# An antibody Fv against a rhodanese-like protein from Malacoplasma iowae

The starting design was an antibody Fv modelled with both chains against a rhodanese-like domain-containing protein from Malacoplasma iowae. All structures and binding changes described here were computed rather than measured.

Target: MKNITWKSVLEKQNKDNVIVDIRDKETFDQLKINNDVINLNKDMIDNNQINLDKSKKYYIYCNRGMKSKEITEKLSKMGYDTSNIEGGYQEYIKNKK

Starting design: VH: EVKLEESGGGLVQPGGSMKLSCVASGFNFKDKDMNWVRQSPEKGLDWVAEIDEGFSIPVTHYAESVKGRFTISRDDSKNSVYLQMNNLRPEDTGIYYCTPASFLKGYWGQGTLVTVSA VL: DVVMTQTPLSLPVSLGDQASISCRSSQSLLLDNGISILHWFLQKPGQSPKLLIYKASDRLSGVPERFSGSGSGTDFTLKISRVEAEDLGVYFCSQIMLLPITFGGGTKLEIK

Computed backbone of the complex, before any changes:
């Protein structure tokens, strides 16, 4: 499993390097870190509605970077190029100041 | 229709223990991060603890004032969240509510009163 | 922790008056998504708090149009254009941007 920092991820974000928020939809709609983030929440994962492109790179975050480790490993076993963002949303917000 | 029903409060001596329960219905409980929030005349509304949605191992967060004394847990098969409170102090007195972390749609129960008094 | 400061603590009004309540945060609640993460609640006597406004200005479904929220960043205002008896109670602001979640001390809206 690969890990990455927020500093590195934000430098890479584009159409082929996609940041993924795995929190619930209400949390995502209010607290997504920017407007280019996509949502892959638990309901979508549980129903196998993973609409990701295997040719792209995905950087996964949750609230504190712990649940996203599990999801990063799961998606990697399914053949996706995924990395876990260390510290998740709370680390992002803490460093924003 | 959404319902949140807190229970388990009552009168307890300082240093005692108590377990609160909250049963939820009318929404997809397993997909929601859940909070305990308390209210007292002295402190007003005061966030206590959060437990995130259960992918596999739930992650918990605590207010500094309760860390090491309180444990939040959930049972998604029963649509329930719990708060185990140990080593209770008079300042823990208040009405305890369980709510989704986003507060979206105003999901609050009636609360359960905890009184910690000698 | 993000400190939430409300003014006034008590707001006596006559029915039909306009009411204005201020909330200030110790740090910006504005995210790079353009949203200020501030919520307003009303607690009527003997009841639980009830969400009125989320994301600083969005009314929850069923909340009357006489309630309006405004502001961004650190300074926020809740206005009631014409106070009705059902509006009486204690108003709280809250931020959910950063743990711990924090609340303002409340503003009691009451009849003169």
């Amino acid at each position: 499993m690969k890990n990455i920092t927020w500093k590195s991820v934000l430098e890479k974000q584009n159409k082929d390097n996609v940041i993924v928020d795995i929190r619930d939809k209400e949390t995502f709609d209010q607290l997504k870190i920017n407007n280019d983030v996509i949502n892959l929440n638990k309901d979508m994962i549980d129903n196998n509605q993973i609409n990701l492109d295997k040719s792209k790179k995905y950087y996964i975050y949750c609230n504190r970077g712990m649940k996203s480790k599990e999801i990063t490993e799961k998606l990697s076993k399914m053949g996706y190029d995924t990395s876990n963002i260390e510290g998740g949303y709370q680390e992002y917000i803490k460093n924003k100041k | 229709e959404v319902k949140l029903e807190e229970s388990g409060g009552g009168l307890v001596q300082p240093g005692g223990s108590m377990k609160l329960s909250c049963v939820a219905s009318g929404f997809n409980f397993k997909d929601k991060d859940m909070n305990w929030v308390r209210q007292s005349p002295e402190k007003g509304l005061d966030w206590v603890a959060e437990i995130d949605e259960g992918f596999s191992i739930p992650v918990t967060h605590y207010a500094e004032s309760v860390k090491g004394r309180f444990t939040i847990s959930r049972d998604d098969s029963k649509n329930s969240v719990y708060l185990q409170m140990n080593n209770l102090r008079p300042e823990d007195t208040g009405i305890y509510y369980c709510t989704p972390a986003s507060f979206l749609k105003g999901y609050w129960g009636q609360g359960t009163l905890v009184t910690v008094s000698a | 922790d993000v400190v939430m400061t409300q003014t006034p603590l008590s707001l006596p009004v006559s029915l039909g008056d306009q009411a204005s309540i201020s909330c200030r945060s110790s740090q910006s609640l504005l995210l790079d998504n353009g949203i200020s993460i501030l919520h307003w609640f009303l607690q009527k006597p003997g009841q639980s708090p009830k969400l009125l406004i989320y994301k600083a200005s969005d009314r929850l479904s069923g909340v009357p149009e006489r309630f309006s929220g405004s502001g961004s960043g650190t300074d926020f205002t809740l206005k009631i254009s014409r106070v009705e008896a059902e509006d009486l109670g204690v108003y709280f602001c809250s931020q959910i941007m950063l743990l711990p979640i924090t609340f303002g001390g409340g503003t009691k809206l009451e009849i003169k």

Numbering runs sequentially along each chain, and binder residues are labelled heavy or light. Heavy CDR-H2 lay against the target helix bearing Met66, Lys67, Glu70 and Ile71, while heavy Lys32 paired with target Asp24 and Glu26. Light CDR-L1 followed the target from Gln30 to Asn34, and CDR-L3 met the helix bearing Tyr89, Gln90 and Ile93. Each step was compared with the parent sequence, meaning the best design up to that point.

## Around the CDR3 loops and CDR-H2

In the first step, heavy L104V with light K55R appeared to impair predicted binding. Valine kept the CDR-H3 leucine's contact with target Glu26 and added Gln30, and arginine in CDR-L2 lay against Gln30 as lysine had. Light Asn33, however, lost its hydrogen bond to the target Gln30 backbone, which may have outweighed the extra packing.

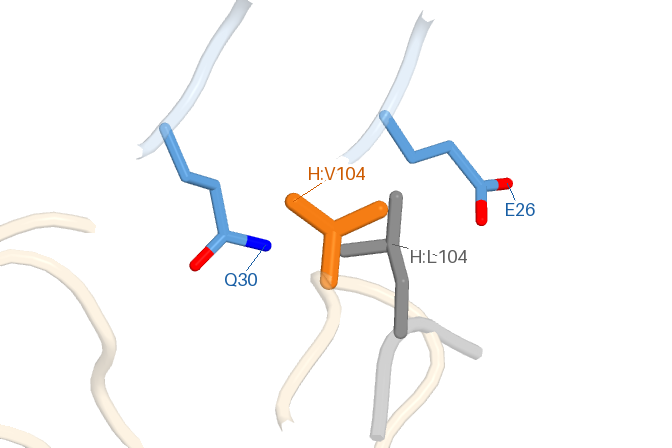
Heavy L104V near target Glu26 and Gln30, with the old side chain gray, the new one orange and target residues blue. Only one of the repeated predictions is pictured each time, with dashes for its possible hydrogen bonds; the description keeps to bonds found in a majority of the models.

Swapped into the parent sequence, heavy E53I and F55W weakened modelled binding. In CDR-H2, isoleucine reached target Lys42 and made a backbone hydrogen bond to Lys67, residues the glutamate had only grazed. Tryptophan kept phenylalanine's contacts with target Lys42, Ile45, Lys67 and Ile71 and added Ile22 and Asn41. But heavy Lys32 lost its salt bridge to target Asp24, and removing an acid beside target lysines may also have been costly.

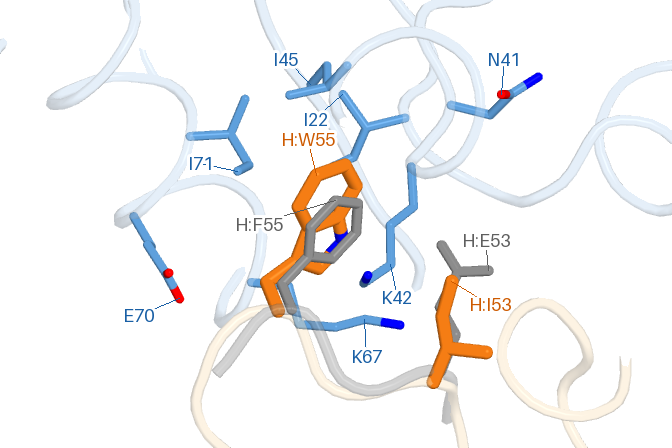
Heavy F55W and E53I with target Ile22, Lys42, Ile45, Lys67 and Ile71.

The variant with light I35L and L99M was predicted to bind better. Leucine in CDR-L1 rested on target Gln30 as isoleucine had. In CDR-L3, the longer, more flexible methionine kept the contact with target Gln90, added a backbone hydrogen bond to it and reached Arg64. Heavy Glu50 also formed a salt bridge with that arginine, suggesting a closer fit there. Both swaps were carried forward.

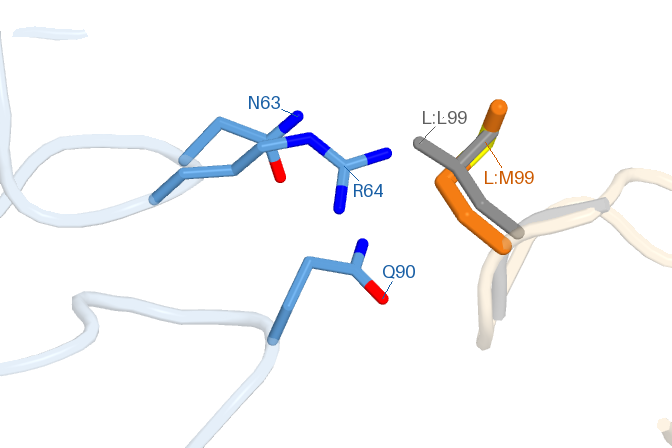
Light L99M with target Asn63, Arg64 and Gln90.

## CDR-L1 and the heavy loops facing the target's lysines

Following heavy F55Q and light D32Y, the target was expected to be bound far more weakly. Glutamine gave up phenylalanine's packing and only brushed target Lys67 and Glu70. Light Asp32 had touched target Asn34 and hydrogen bonded to Tyr92. The bulkier tyrosine spread along target residues 32 to 35 without that bond, and light Asn33 lost its bonds to the Gln30 and Lys32 backbone. Either site could have caused the loss.

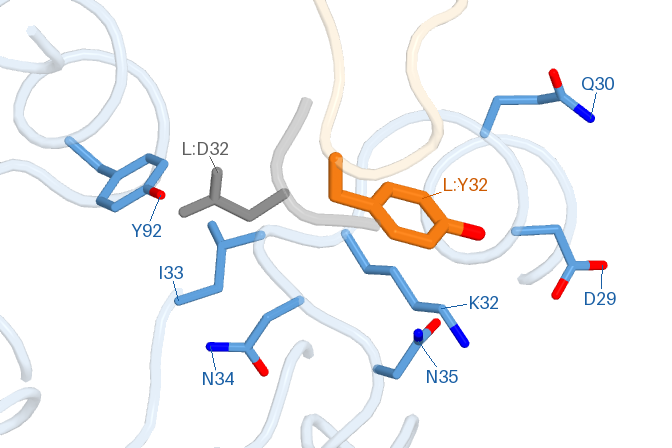
Light D32Y with target Lys32, Ile33, Asn34, Asn35 and Tyr92.

Heavy D52A with light N33D appeared to impair modelled binding severely. Alanine still touched target Lys67, as the CDR-H2 aspartate had. Light Asn33 had hydrogen bonded to the backbone of target Gln30 and Lys32 and contacted Asn34 and Asn35, whereas aspartate held no lasting contact. A carboxylate cannot donate hydrogen bonds to backbone carbonyls as an amide can, which plausibly loosened the loop.

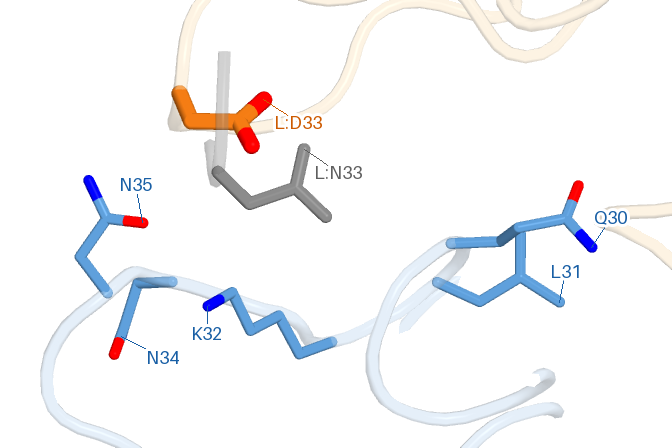
Light N33D with target Gln30, Lys32, Asn34 and Asn35.

Introduced together, heavy D31V and D52E lowered predicted binding. Valine in CDR-H1 removed a negative charge near target Asp43 and Asp46 and settled against Lys42 and Asp43. The longer glutamate turned a simple contact with target Lys67 into salt bridges with Lys67 and Arg64. Both changes looked helpful, so the contacts did not explain the result.

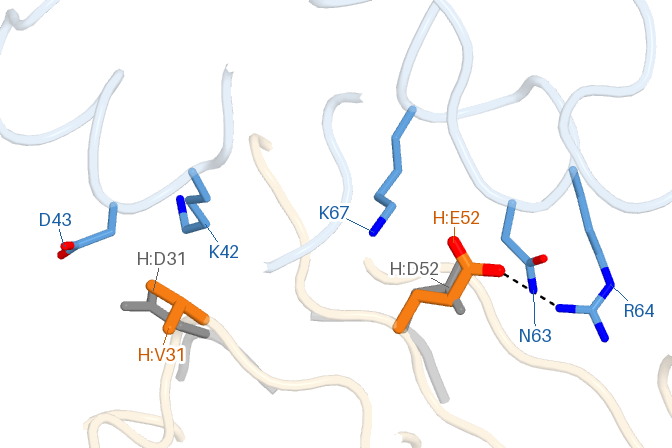
Heavy D31V and D52E with target Lys42, Asp43, Arg64 and Lys67.

With heavy F55Y and light L35F, the design was computed to bind better. The heavy-chain ring left target Lys42, Ile45 and Lys67 to lie along Glu70, Ile71 and Lys74, hydrogen bonding to the last. Tyrosine can suit such a mixed surface by offering both a ring and a hydroxyl. Light Phe35 took over leucine's contact with target Gln30, perhaps covering it more broadly. Neither swap could be credited alone, and both entered the parent sequence.

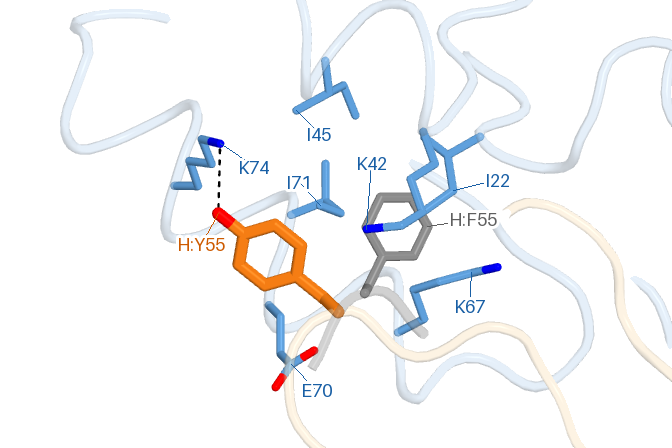
Heavy F55Y with target Lys42, Ile45, Lys67, Glu70, Ile71 and Lys74.

## The Glu26 and Gln30 patch and its neighbours

Following heavy S102N and light K55H, weaker binding was predicted. The CDR-H3 serine had only skimmed target Glu26, Thr27 and Gln30, and asparagine gained a backbone hydrogen bond to Gln30. The shorter histidine, though, largely withdrew from that glutamine, where lysine had packed. Heavy Glu53 also lost its backbone bond to target Lys67, and heavy Tyr55 left Lys74, so the cost may have been spread out.

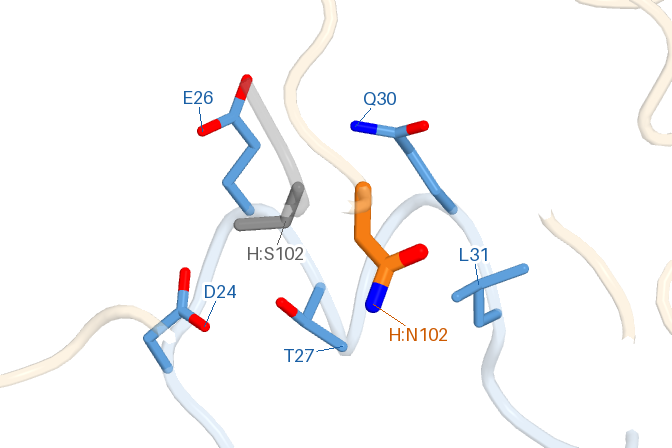
Heavy S102N with target Glu26, Thr27 and Gln30.

Heavy E53D with light M99L appeared to reduce computed binding. Aspartate kept the salt bridge to target Lys67 but lost glutamate's backbone bond to it and its contact with Lys42, as might happen with a shorter side chain. Leucine reproduced methionine's contacts with target Gln90. The visible loss was thus on the heavy chain, although a cost from leucine could not be excluded.

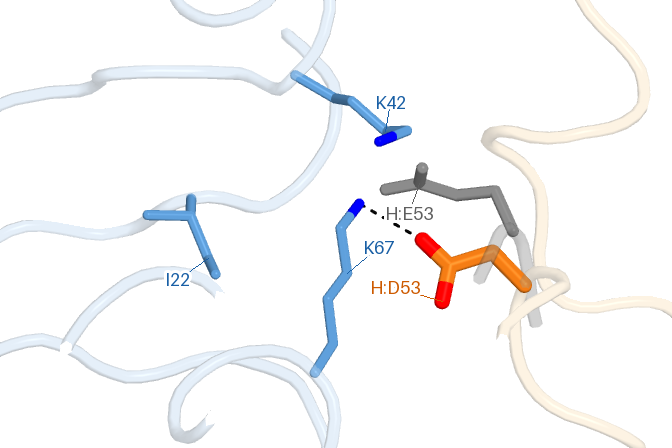
Heavy E53D with target Ile22, Lys42 and Lys67.

Placed in the parent sequence, heavy K32R and S102D sharply impaired predicted binding. Lysine had bridged target Asp24 and Glu26, while arginine held only Glu26. Aspartate lost even serine's light touch, and its charge was probably ill suited to this acidic patch. Further away, light Asn33 lost its bond to the target Lys32 backbone, and heavy Glu50 its bond to Asn63.

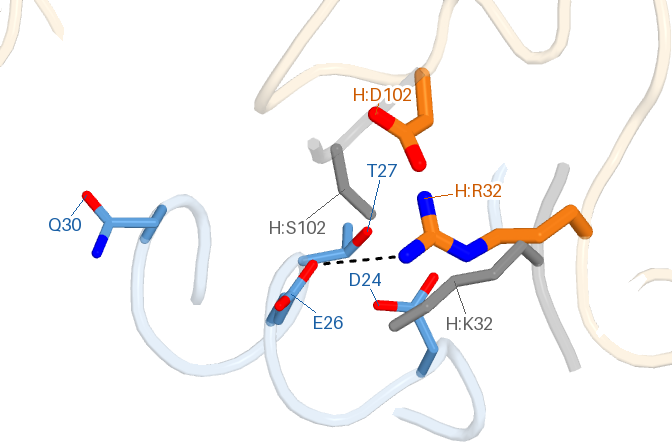
Heavy K32R and S102D with target Asp24, Glu26, Thr27 and Gln30.

## The light chain from Gln30 to Lys96

The light D32N and M97F variant was modelled as a far poorer binder. Asparagine kept aspartate's hydrogen bond to target Tyr92 but left Asn34, and light Asn33 stopped packing against target Lys32 and Asn34. In CDR-L3, phenylalanine touched target Ile93 as methionine had, but the backbone hydrogen bond moved from Tyr89 to Gln90. Small shifts in both loops may have added up.

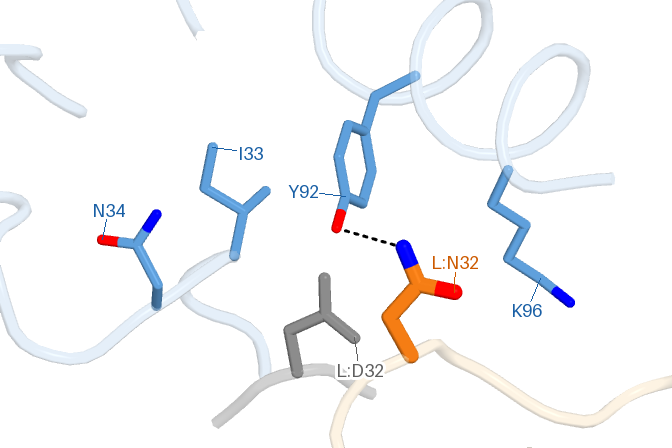
Light D32N with target Ile33, Asn34, Tyr92 and Lys96.

After light L30Q and H39M, the target was expected to be bound about as well as before. Position 30 lost its backbone hydrogen bond to target Lys96, and methionine could not reproduce histidine's bond to Gln30. Those CDR-L1 bonds therefore seemed to contribute little. The parent sequence was kept.

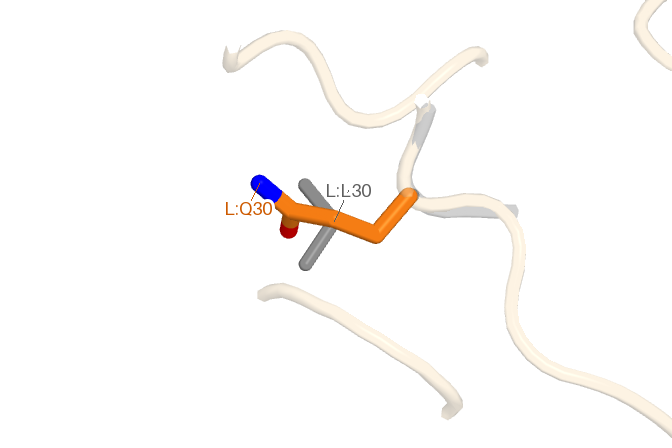
Light L30Q, with no target residue close enough to be drawn.

Light N33S with K55F appeared to weaken predicted binding greatly. Serine, probably too short, lost asparagine's hold on target Gln30, Lys32 and Asn34 and only grazed Asn35. Phenylalanine kept lysine's contact with target Gln30, but light Phe35 lost its own. As with aspartate earlier, replacing light Asn33 accompanied a large loss, though again alongside another swap.

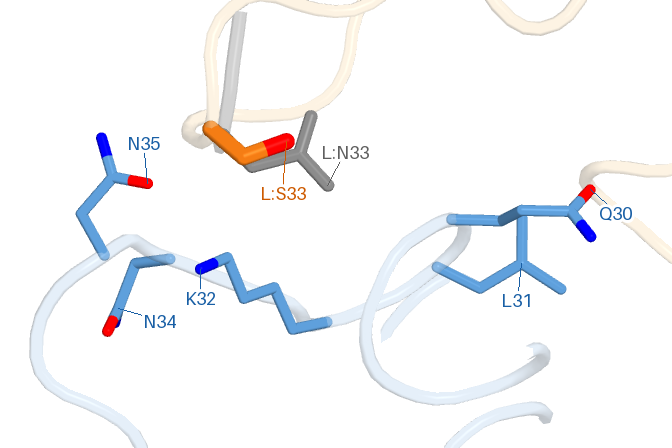
Light N33S with target Gln30, Lys32, Asn34 and Asn35.

Swapped in together, light L31G and M99I cut modelled binding steeply. Glycine removed the hydrophobic contact between light Leu31 and target Leu31, and the adjacent light Asp32 and Asn33 lost interactions with target Asn34 and Lys32, respectively. Isoleucine kept methionine's contacts with target Gln90 and also touched Arg64. A looser CDR-L1 was therefore the likelier explanation.

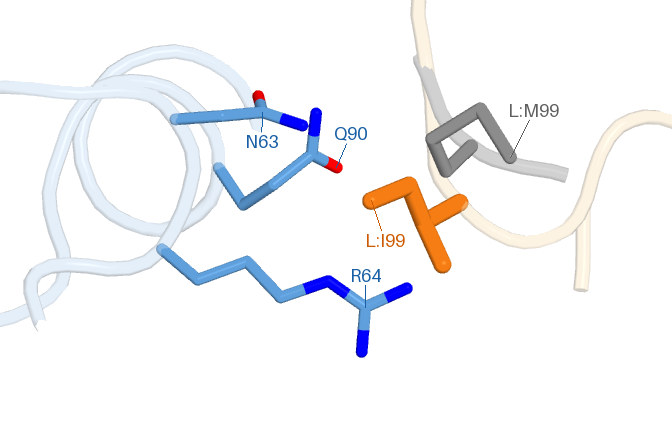
Light M99I with target Asn63, Arg64 and Gln90.

## CDR-H3, CDR-L3 and the Glu70 helix

For heavy S102D with L104R, the prediction was weaker binding. Arginine kept leucine's contact with target Glu26, hydrogen bonded to its backbone and reached Gln30. Aspartate, however, put a negative charge close to target Asp24 where serine had been neutral. That repulsion may have outweighed the new contacts, consistent with the earlier step carrying S102D.

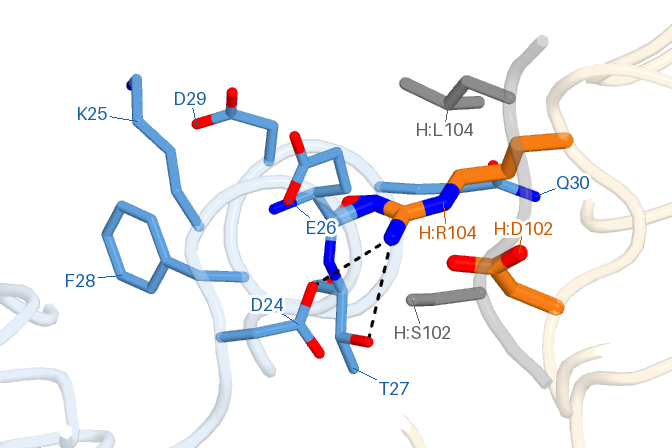
Heavy L104R and S102D with target Asp24, Glu26 and Gln30.

Following light M97F and M99L, much weaker binding was computed. Phenylalanine retained methionine's contacts with target Tyr89 and Ile93, while leucine touched Gln90 without the backbone hydrogen bond. Heavy Glu50 lost its bond to target Asn63, and heavy Tyr55 left Lys74. These changes only partly explained so large a drop, but both steps carrying M97F fared badly, hinting that a rigid ring fitted poorly there.

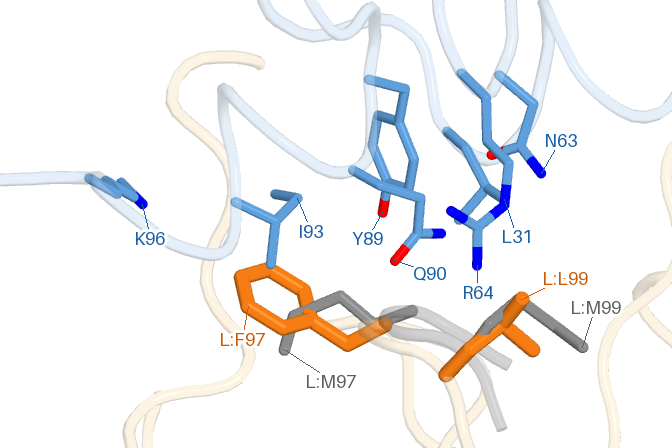
Light M97F and M99L with target Tyr89, Gln90 and Ile93.

Heavy S56A with light L98A appeared to leave predicted binding about unchanged. The CDR-H2 serine's hydrogen bonds to target Glu70 disappeared, as did most of the CDR-L3 leucine's contact with Ile93. Heavy Tyr55 also traded target Lys74 for Lys42. None of the lost contacts seemed essential, and the parent sequence stayed.

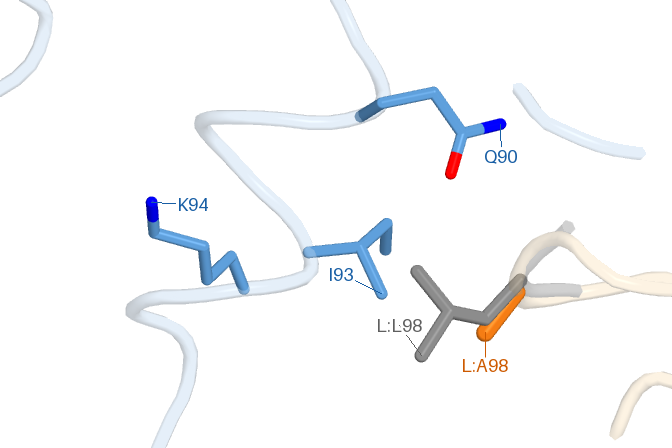
Light L98A with target Gln90, Ile93 and Lys94.

Swapped into the parent sequence, heavy Y55D and light L98Y made little difference to modelled binding. Aspartate gave up tyrosine's contacts with target Glu70, Ile71 and Lys74 and formed a salt bridge with Lys42, despite lying near the like-charged Glu70. Light Tyr98 rested on target Ile93 as leucine had. Heavy Asp52 gained a salt bridge with target Arg64, so charge pairing may have offset the lost packing. Neither swap was kept.

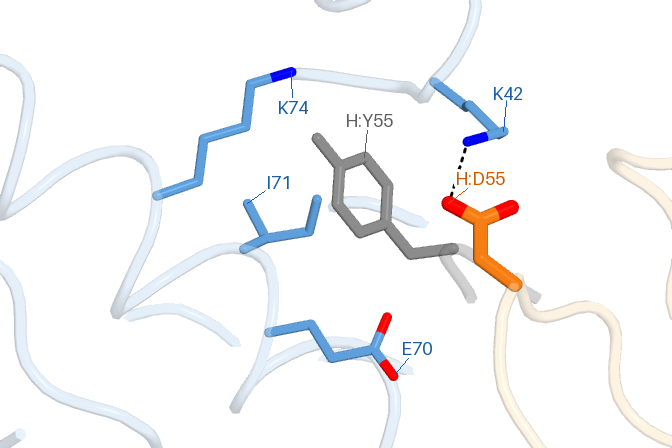
Heavy Y55D with target Lys42, Glu70, Ile71 and Lys74.

## What the target asks of a binder

The best design carried heavy F55Y and light I35F and L99M, with light position 35 having passed through leucine. It was predicted to bind far better than the start, and its modelled interface was a confident one.

Final design: VH: EVKLEESGGGLVQPGGSMKLSCVASGFNFKDKDMNWVRQSPEKGLDWVAEIDEGYSIPVTHYAESVKGRFTISRDDSKNSVYLQMNNLRPEDTGIYYCTPASFLKGYWGQGTLVTVSA VL: DVVMTQTPLSLPVSLGDQASISCRSSQSLLLDNGFSILHWFLQKPGQSPKLLIYKASDRLSGVPERFSGSGSGTDFTLKISRVEAEDLGVYFCSQIMLMPITFGGGTKLEIK

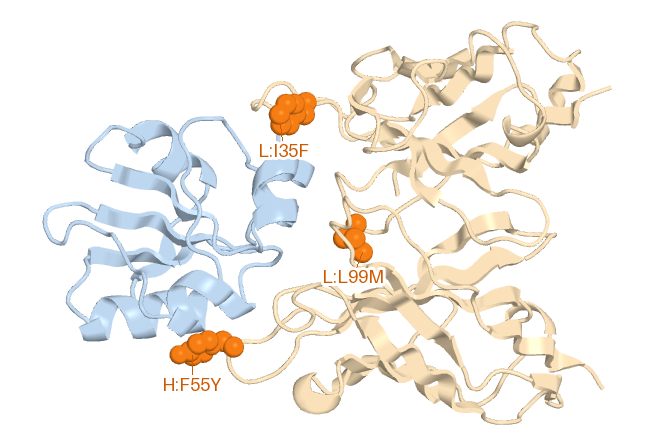
The final complex, with the target pale blue, the binder pale orange and side chains that differ from the start shown as orange spheres.

Because swaps came in pairs, preferences at single positions remained inferences. The predictions most consistently favored an intact CDR-L1, with hydrophobic light Leu31 against target Leu31, light Asp32 by Asn34 and Tyr92, and the amide of light Asn33 bonded to the target backbone. Most large losses disturbed this stretch. Around target Gln30 they favored an aromatic at light 35 and lysine at light 55, and against Ile93 and Gln90, flexible methionines at light 97 and 99.

On the heavy chain, the predictions favored complementary charge, with Lys32 facing target Asp24 and Glu26, and Glu50 and Glu53 facing target Arg64 and Lys67. Tyrosine suited heavy 55, although a variant with aspartate there held level. Heavy 56 and light 30, 39 and 98 seemed tolerant. The changes to avoid were an acid at heavy 102, a ring at light 97, and anything that loosened the hold of light residues 31 to 33, even when it brought new contacts elsewhere.